# Side-chain requirements of a minibinder against a DUF2380 protein

The surface covered by this 74-residue minibinder belongs to a DUF2380 domain-containing protein from Methylocystaceae. It comprises a hydrophobic patch where a loop meets a strand, a neighbouring strand bearing opposite charges, an asparagine-rich turn and one face of a helix. All structures here are models, and each gain, loss or preservation of binding is computed rather than measured.

Target sequence: MRTSALLAAVLLASSTAAATAGPPKVAAFDFELYDTSTEGDLNGPRADEAQRIAEVTDQIRAFLKAQKLEVVDTAPAKAQVEAQVLRTCGDCPAEIAKSLGADYALMGYVQKVSNLILNINVEIRDVKTGAVVRKGSVDIRGNNHESWRHGASYLMRNQIFKTPLAPAAG

Starting binder: DAILRIIYRDLERMYRVFRRAGDEEGVRYIERIISLFRSGRIREAEELYQEFWVYFYRFQRENGLEDEIFYYDR

Modelled complex:
């Protein structure tokens, strides 16, 4: 009886598997073009800049996937996003991301200061707390595909993901 | 103005990078851009400035400098 009880306890411990959590989920919203330039005031929106906003959004989402994160579909929240200015609403990106079942909310924008000087900005909030956990900004020079691509890559690699987003377990 | 001050500061930093690397084409870009701005040929300077940044990002890739910040301040 004593030896049988020890063997049974070992076998039961071996047969129980803890549920494993999936990868952290990120709601990465569409980037905003924040145009504060005189050139933009005079000439209005540009189709090439609209395309570059879509491209940088896709680049950021691809980067997050490469970090082993699950990038959730933000389409269900489109109306909520369009009713806000994510850059200025405080923690509303976290509230919207909560409705999407995400663990993190990524908000980003490109500020056009002029056709020569821009900056790219990213902020990540923890959905449970609403707190900013990552924030970065990079200046870029020139308003073209290569400047935007390089700046976004640099920002994500060297500022936002200098360390892993999710803490290592234990 | 404030924008031109930033542009001149950045170009001066990059001039040193190109000189150190022995990249004469990079040096010529910078000298021409500065000359155009100083002579009031703003549109020509801006067009050359856009071309220069495409050249510079190629230079960074070719020299393993994509993670280096030599040319702008945050």
């Amino acid at each position: 009886m004593r030896t049988s009880a020890l063997l049974a306890a070992v076998l039961l411990a071996s047969s129980t598997a803890a549920a494993t959590a999936g990868p952290p989920k990120v709601a990465a919203f569409d980037f905003e073009l924040y145009d504060t330039s005189t050139e933009g005031d005079l000439n209005g929106p540009r189709a090439d800049e609209a395309q570059r906003i879509a491209e940088v959004t896709d680049q950021i989402r691809a980067f997050l996937k490469a970090q082993k994160l699950e990038v959730v579909d933000t389409a269900p929240a489109k109306a909520q996003v369009e009713a806000q200015v994510l850059r200025t609403c405080g923690d509303c990106p976290a509230e919207i991301a909560k409705s999407l079942g995400a663990d993190y909310a990524l908000m980003g924008y490109v500020q056009k200061v002029s056709n020569l000087i821009l900056n790219i900005n990213v902020e990540i909030r923890d959905v449970k707390t609403g707190a900013v956990v990552r924030k970065g900004s990079v200046d870029i020079r020139g308003n073209n595909h290569e400047s935007w691509r390089h700046g976004a890559s640099y920002l994500m690699r060297n500022q936002i993901f200098k360390t892993p987003l999710a803490p290592a377990a234990g | 103005d404030a924008i031109l001050r930033i542009i001149y500061r950045d170009l001066e930093r990059m001039y040193r990078v190109f000189r150190r690397a022995g990249d004469e084409e990079g040096v010529r870009y910078i000298e021409r851009i500065i000359s155009l701005f100083r002579s009031g040929r703003i549109r020509e300077a801006e067009e050359l400035y856009q071309e220069f940044w495409v050249y510079f990002y190629r230079f960074q890739r070719e020299n393993g400098l994509e993670d280096e910040i030599f040319y702008y301040d945050r």

The binder engages this surface through its first helix, third helix and C-terminal tail. Each mutant is compared with the baseline, the best design up to that point. Mutations always refer to the binder.

## Y57->L and D73->S

Y57, in the third helix, rests against target E146, S147 and H150, while D73 in the tail only grazes target D139. The pair of mutations is predicted to be tolerated, and the baseline stands. Leucine reaches the same helical residues, suggesting that an aromatic ring is unnecessary there, and serine brushes target D139 and R141.

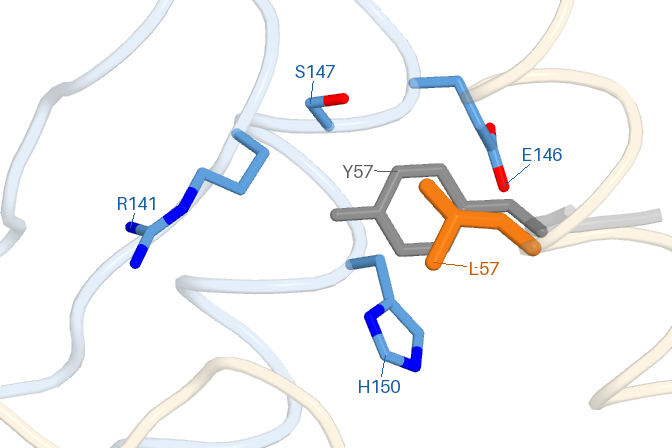
Y57->L beside target R141, E146, S147 and H150, with the old side chain gray, the new one orange and target residues blue. In every panel, a dashed line is a polar contact in that particular model; the text follows the consensus of the predictions, so the two can differ.

## Y72->K

The tail residue Y72 lies against target D139. With lysine in its place, predicted affinity is essentially unchanged, and the mutation is dropped. K72 only skims target D139 and R141, forming no salt bridge. Hydrogen bonds appear from binder Y57 and D73 while contacts from I7, Y49 and E66 disappear, and these shifts may cancel.

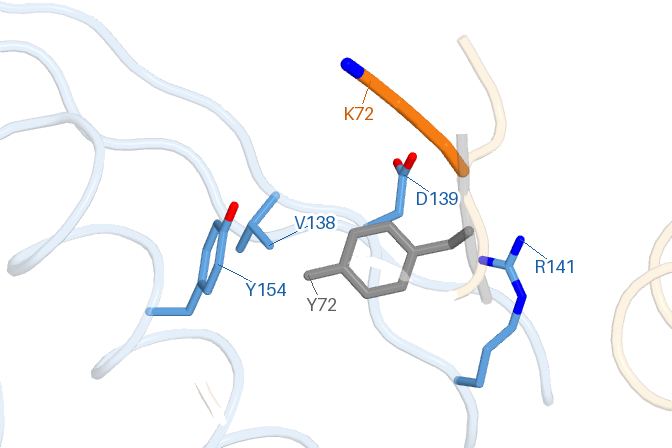
Y72->K with target V138, D139, R141 and Y154.

## E46->R

E46, in the third helix, packs against target L116. Arginine is predicted to be severely damaging and is rejected. The mutant has no reliable placement on the target, so its contacts cannot be interpreted; greater length or reversed charge could be responsible.

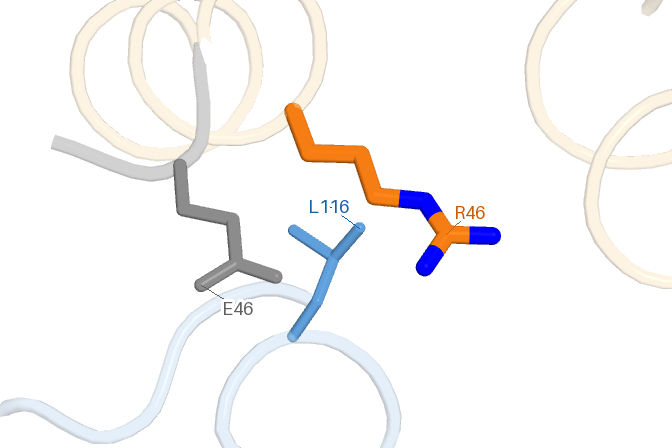
E46->R beside target L116.

## W53->I

W53, also in the third helix, leans on target R141. Predicted affinity increases greatly with isoleucine, and this mutant becomes the baseline. I53 still meets R141. Elsewhere, binder I7 reaches target I117, Y71 settles against I140, and Y57 hydrogen-bonds to the R141 backbone. Replacing the bulky indole with a compact side chain plausibly lets the surrounding surfaces fit more closely.

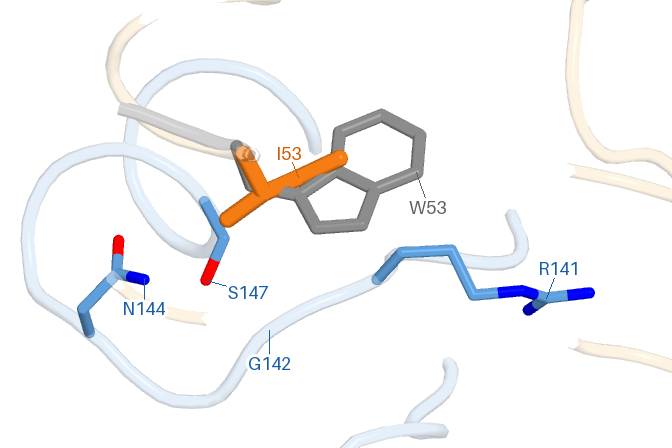
W53->I with target R141, G142, N144 and S147.

## I7->V

I7, in the first helix, now touches target L116 and I117. Shortening it has little predicted effect on binding, so isoleucine stays. Valine loses I117 but retains L116, apparently enough hydrophobic contact for this position.

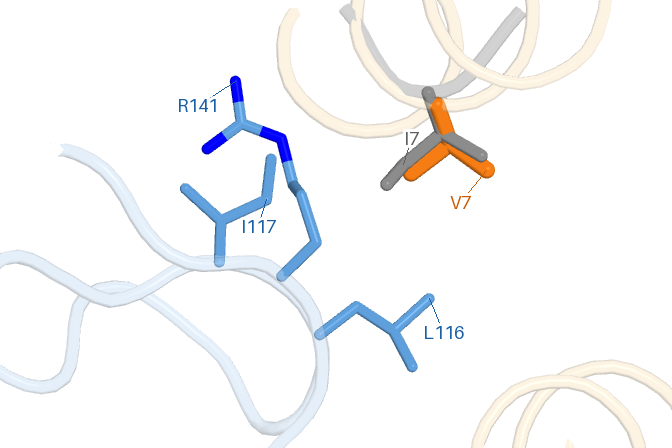
I7->V with target L116, I117 and R141.

## I7->R

The same isoleucine, nestled against target L116 and I117, is next exchanged for arginine. This is predicted to impair binding strongly and is discarded. R7 makes no lasting contact, and binder I53 and Y57 lose their contacts with target R141, although Y72 regains D139. A long, charged side chain probably suits this nonpolar patch poorly.

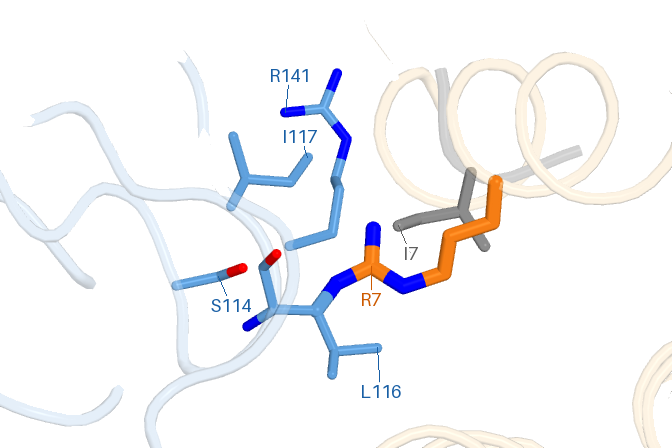
I7->R with target S114, L116, I117 and R141.

## E46->L

Here leucine replaces the glutamate that adjoins target L116. Predicted affinity decreases sharply, and E46 is kept. Despite its hydrophobicity, leucine hardly reaches L116, and packing is lost between binder I7, Y49 and Q50 and target I117, R141 and G142, respectively. Since arginine also fares badly, the shape or charge of glutamate may help seat the helix, though the contacts do not reveal how.

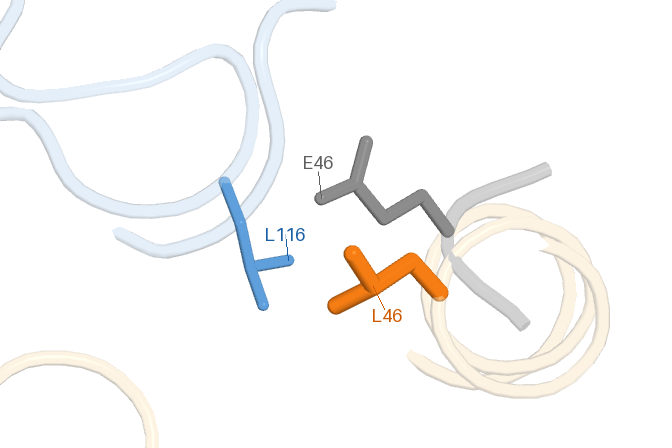
E46->L beside target L116.

## Y57->L and Y72->F

In the baseline, Y57 lies along target E146, S147 and H150 and hydrogen-bonds to the R141 backbone, whereas Y72 just brushes D139. The combination is predicted to be advantageous and forms the new baseline, together with I53. L57 preserves the helical packing without the hydrogen bond, and the backbone of F72 bonds to target R141. The tail may sit better along the strand, but neither mutation is tested alone, so the gain belongs to the pair.

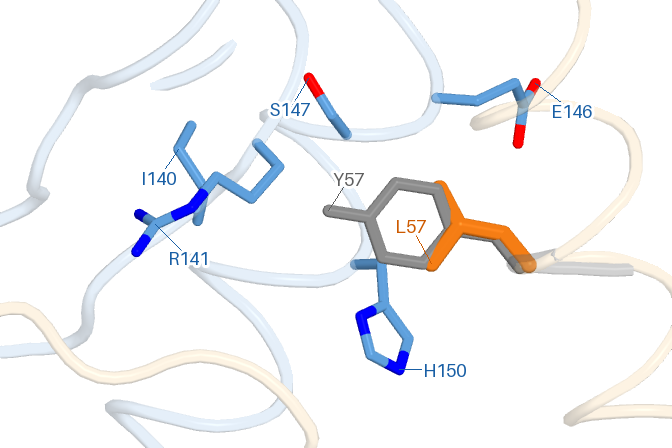
Y57->L with target I140, R141, E146, S147 and H150.

## F70->Y

F70, in the tail, has no persistent contact with the target. Adding a hydroxyl is predicted to impair binding, and the baseline is retained. Y70 makes no lasting contact either, but binder F72 and D73 lose their backbone hydrogen bonds to target R141 and D139, and F72 instead rests on V138 and D139. The effect seems indirect, through a shift of the tail.

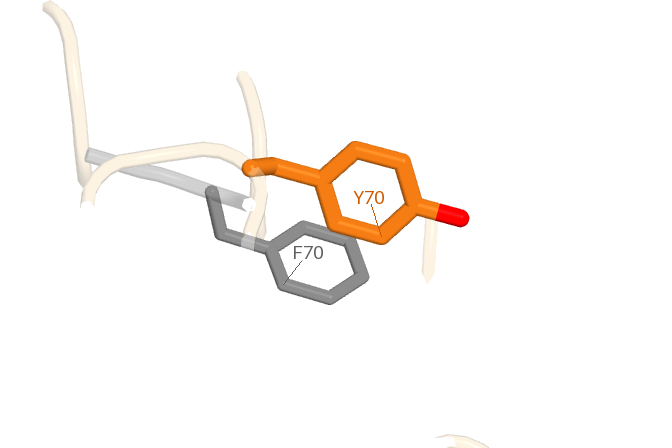
F70->Y, with no target residue near enough to be drawn.

## I7->V in the current baseline

I7 still contacts target L116 and I117. Valine is again predicted to be tolerated and is not adopted. This time it reaches both residues, and binder I3 gains a contact with target S114. Either branched hydrophobic side chain appears adequate.

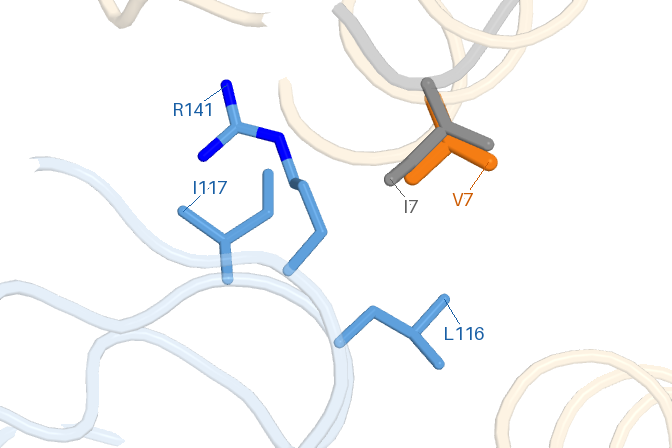
I7->V with target L116, I117 and R141.

## D67->M and I69->V

In the tail, D67 forms a salt bridge with target R157 and a hydrogen bond with N158, while I69 packs against Y154. The double mutant is predicted to be highly damaging and is set aside. No dependable binding arrangement emerges. Methionine cannot replace the carboxylate's interactions and valine offers less surface, but their separate contributions are unknown.

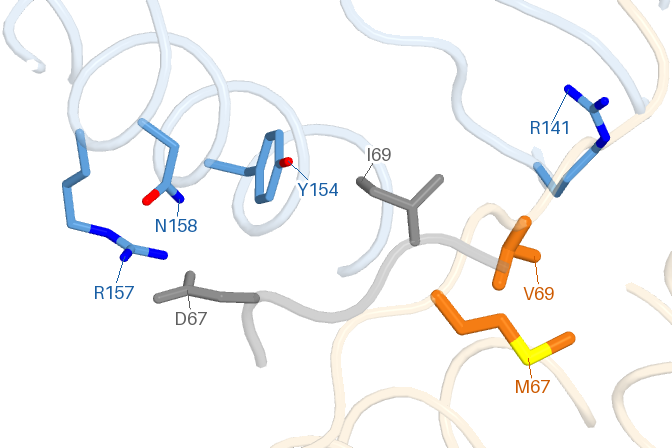
I69->V and D67->M, laid onto the earlier design's pose, with target R141, Y154, R157 and N158.

## I53->L and D73->Y

I53 contacts target R141. D73 now forms a salt bridge with that arginine and a backbone hydrogen bond to target D139, packing against it despite their like charges. Predicted affinity decreases steeply, and both mutations are rejected. L53 still meets R141, but Y73 only grazes D139, and contacts from binder I7, Y49 and F72 are lost. Removing the salt bridge may loosen the tail, although leucine's different branching could also contribute.

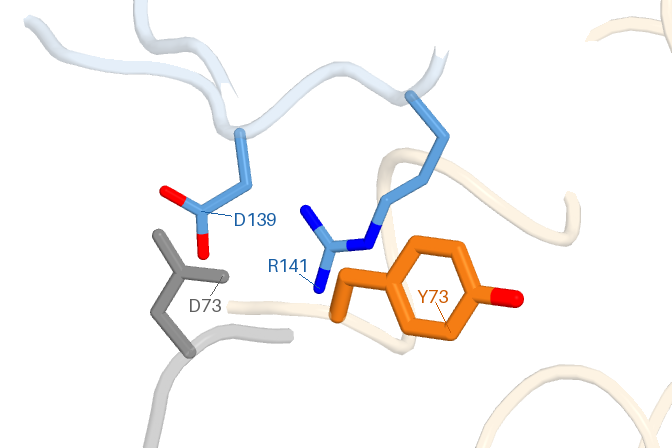
D73->Y with target D139 and R141, the old binder laid onto the new pose.

## Y49->F and F70->Y

Y49, in the third helix, sits against target L116 and R141; F70 has no regular partner. Together the mutations leave predicted affinity about level, and neither is kept. F49 maintains both contacts and adds target G142, while binder F72 and D73 lose their bonds to R141. Because F70->Y alone is predicted to impair binding, F49 may be compensating.

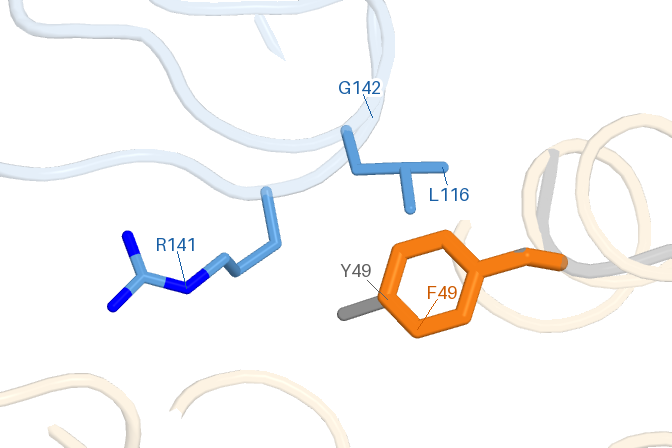
Y49->F with target L116, R141 and G142.

## I3->S

Near the start of the first helix, I3 packs against target I117. Serine is predicted to be tolerated, leaving the baseline in place. It scarcely reaches I117, so this contact seems dispensable, perhaps because binder I6 and I7 also cover that residue.

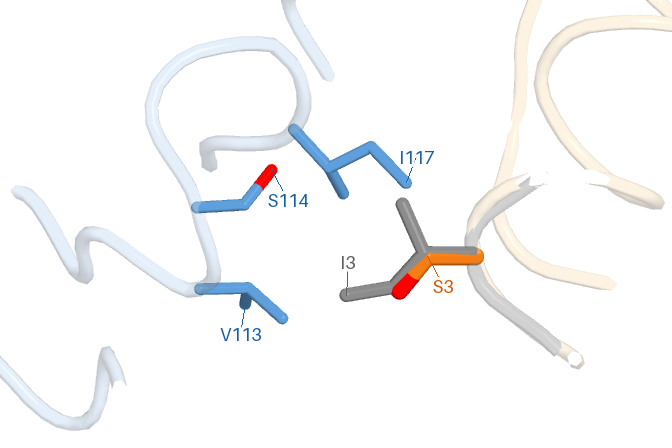
I3->S with target V113, S114 and I117.

## E12->R and Y49->F

E12, in the first helix, makes no consistent target contact, while Y49 touches target L116 and R141. Predicted binding is much the same, and the pair is not carried forward. R12 likewise finds no partner, and F49 keeps both contacts, suggesting that the ring matters more than its hydroxyl.

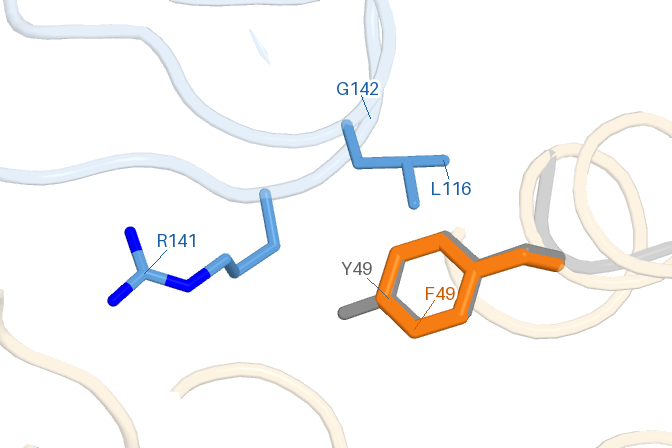
Y49->F with target L116, R141 and G142.

## The resulting design

The best design carries W53->I, Y57->L and Y72->F. Its interface is modelled with confidence, and its predicted affinity is far higher than that of the starting binder.

Final binder: DAILRIIYRDLERMYRVFRRAGDEEGVRYIERIISLFRSGRIREAEELYQEFIVYFLRFQRENGLEDEIFYFDR

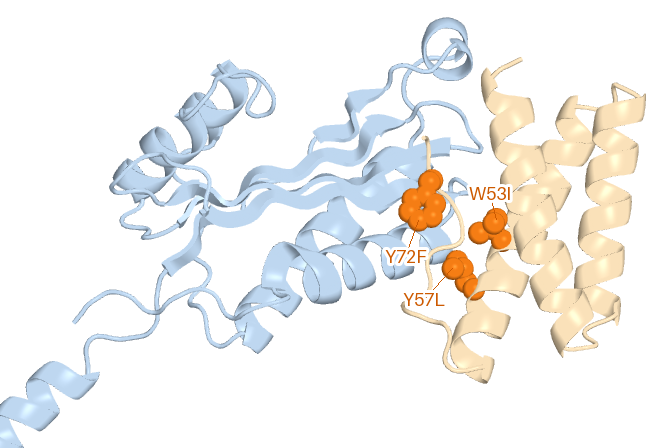
The final complex, with the target pale blue, the binder pale orange and side chains that differ from the start as orange spheres.

## What the target asks of a binder

At target L116 and I117, the predictions favor isoleucine or valine at binder position 7 and glutamate at 46, with position 3 more forgiving. Around target R141, they favor isoleucine over tryptophan at 53 and accept either tyrosine or phenylalanine at 49. Binder D10 pairs with R141 and Q50 hydrogen-bonds to target N115, N143 and N144, though neither is varied.

Along the target helix, leucine at binder position 57 is favored in combination with F72. The untested R61 pairs with target E146, and the acidic D67 and hydrophobic I69 are best kept together against R157, N158 and Y154. The favored tail runs along target D139 to R141, held by the backbones of F72 and D73 and by the D73 salt bridge.

The predictions argue against arginine at binder position 7, arginine or leucine at 46, F70->Y on its own, and the pairs D67->M with I69->V and I53->L with D73->Y.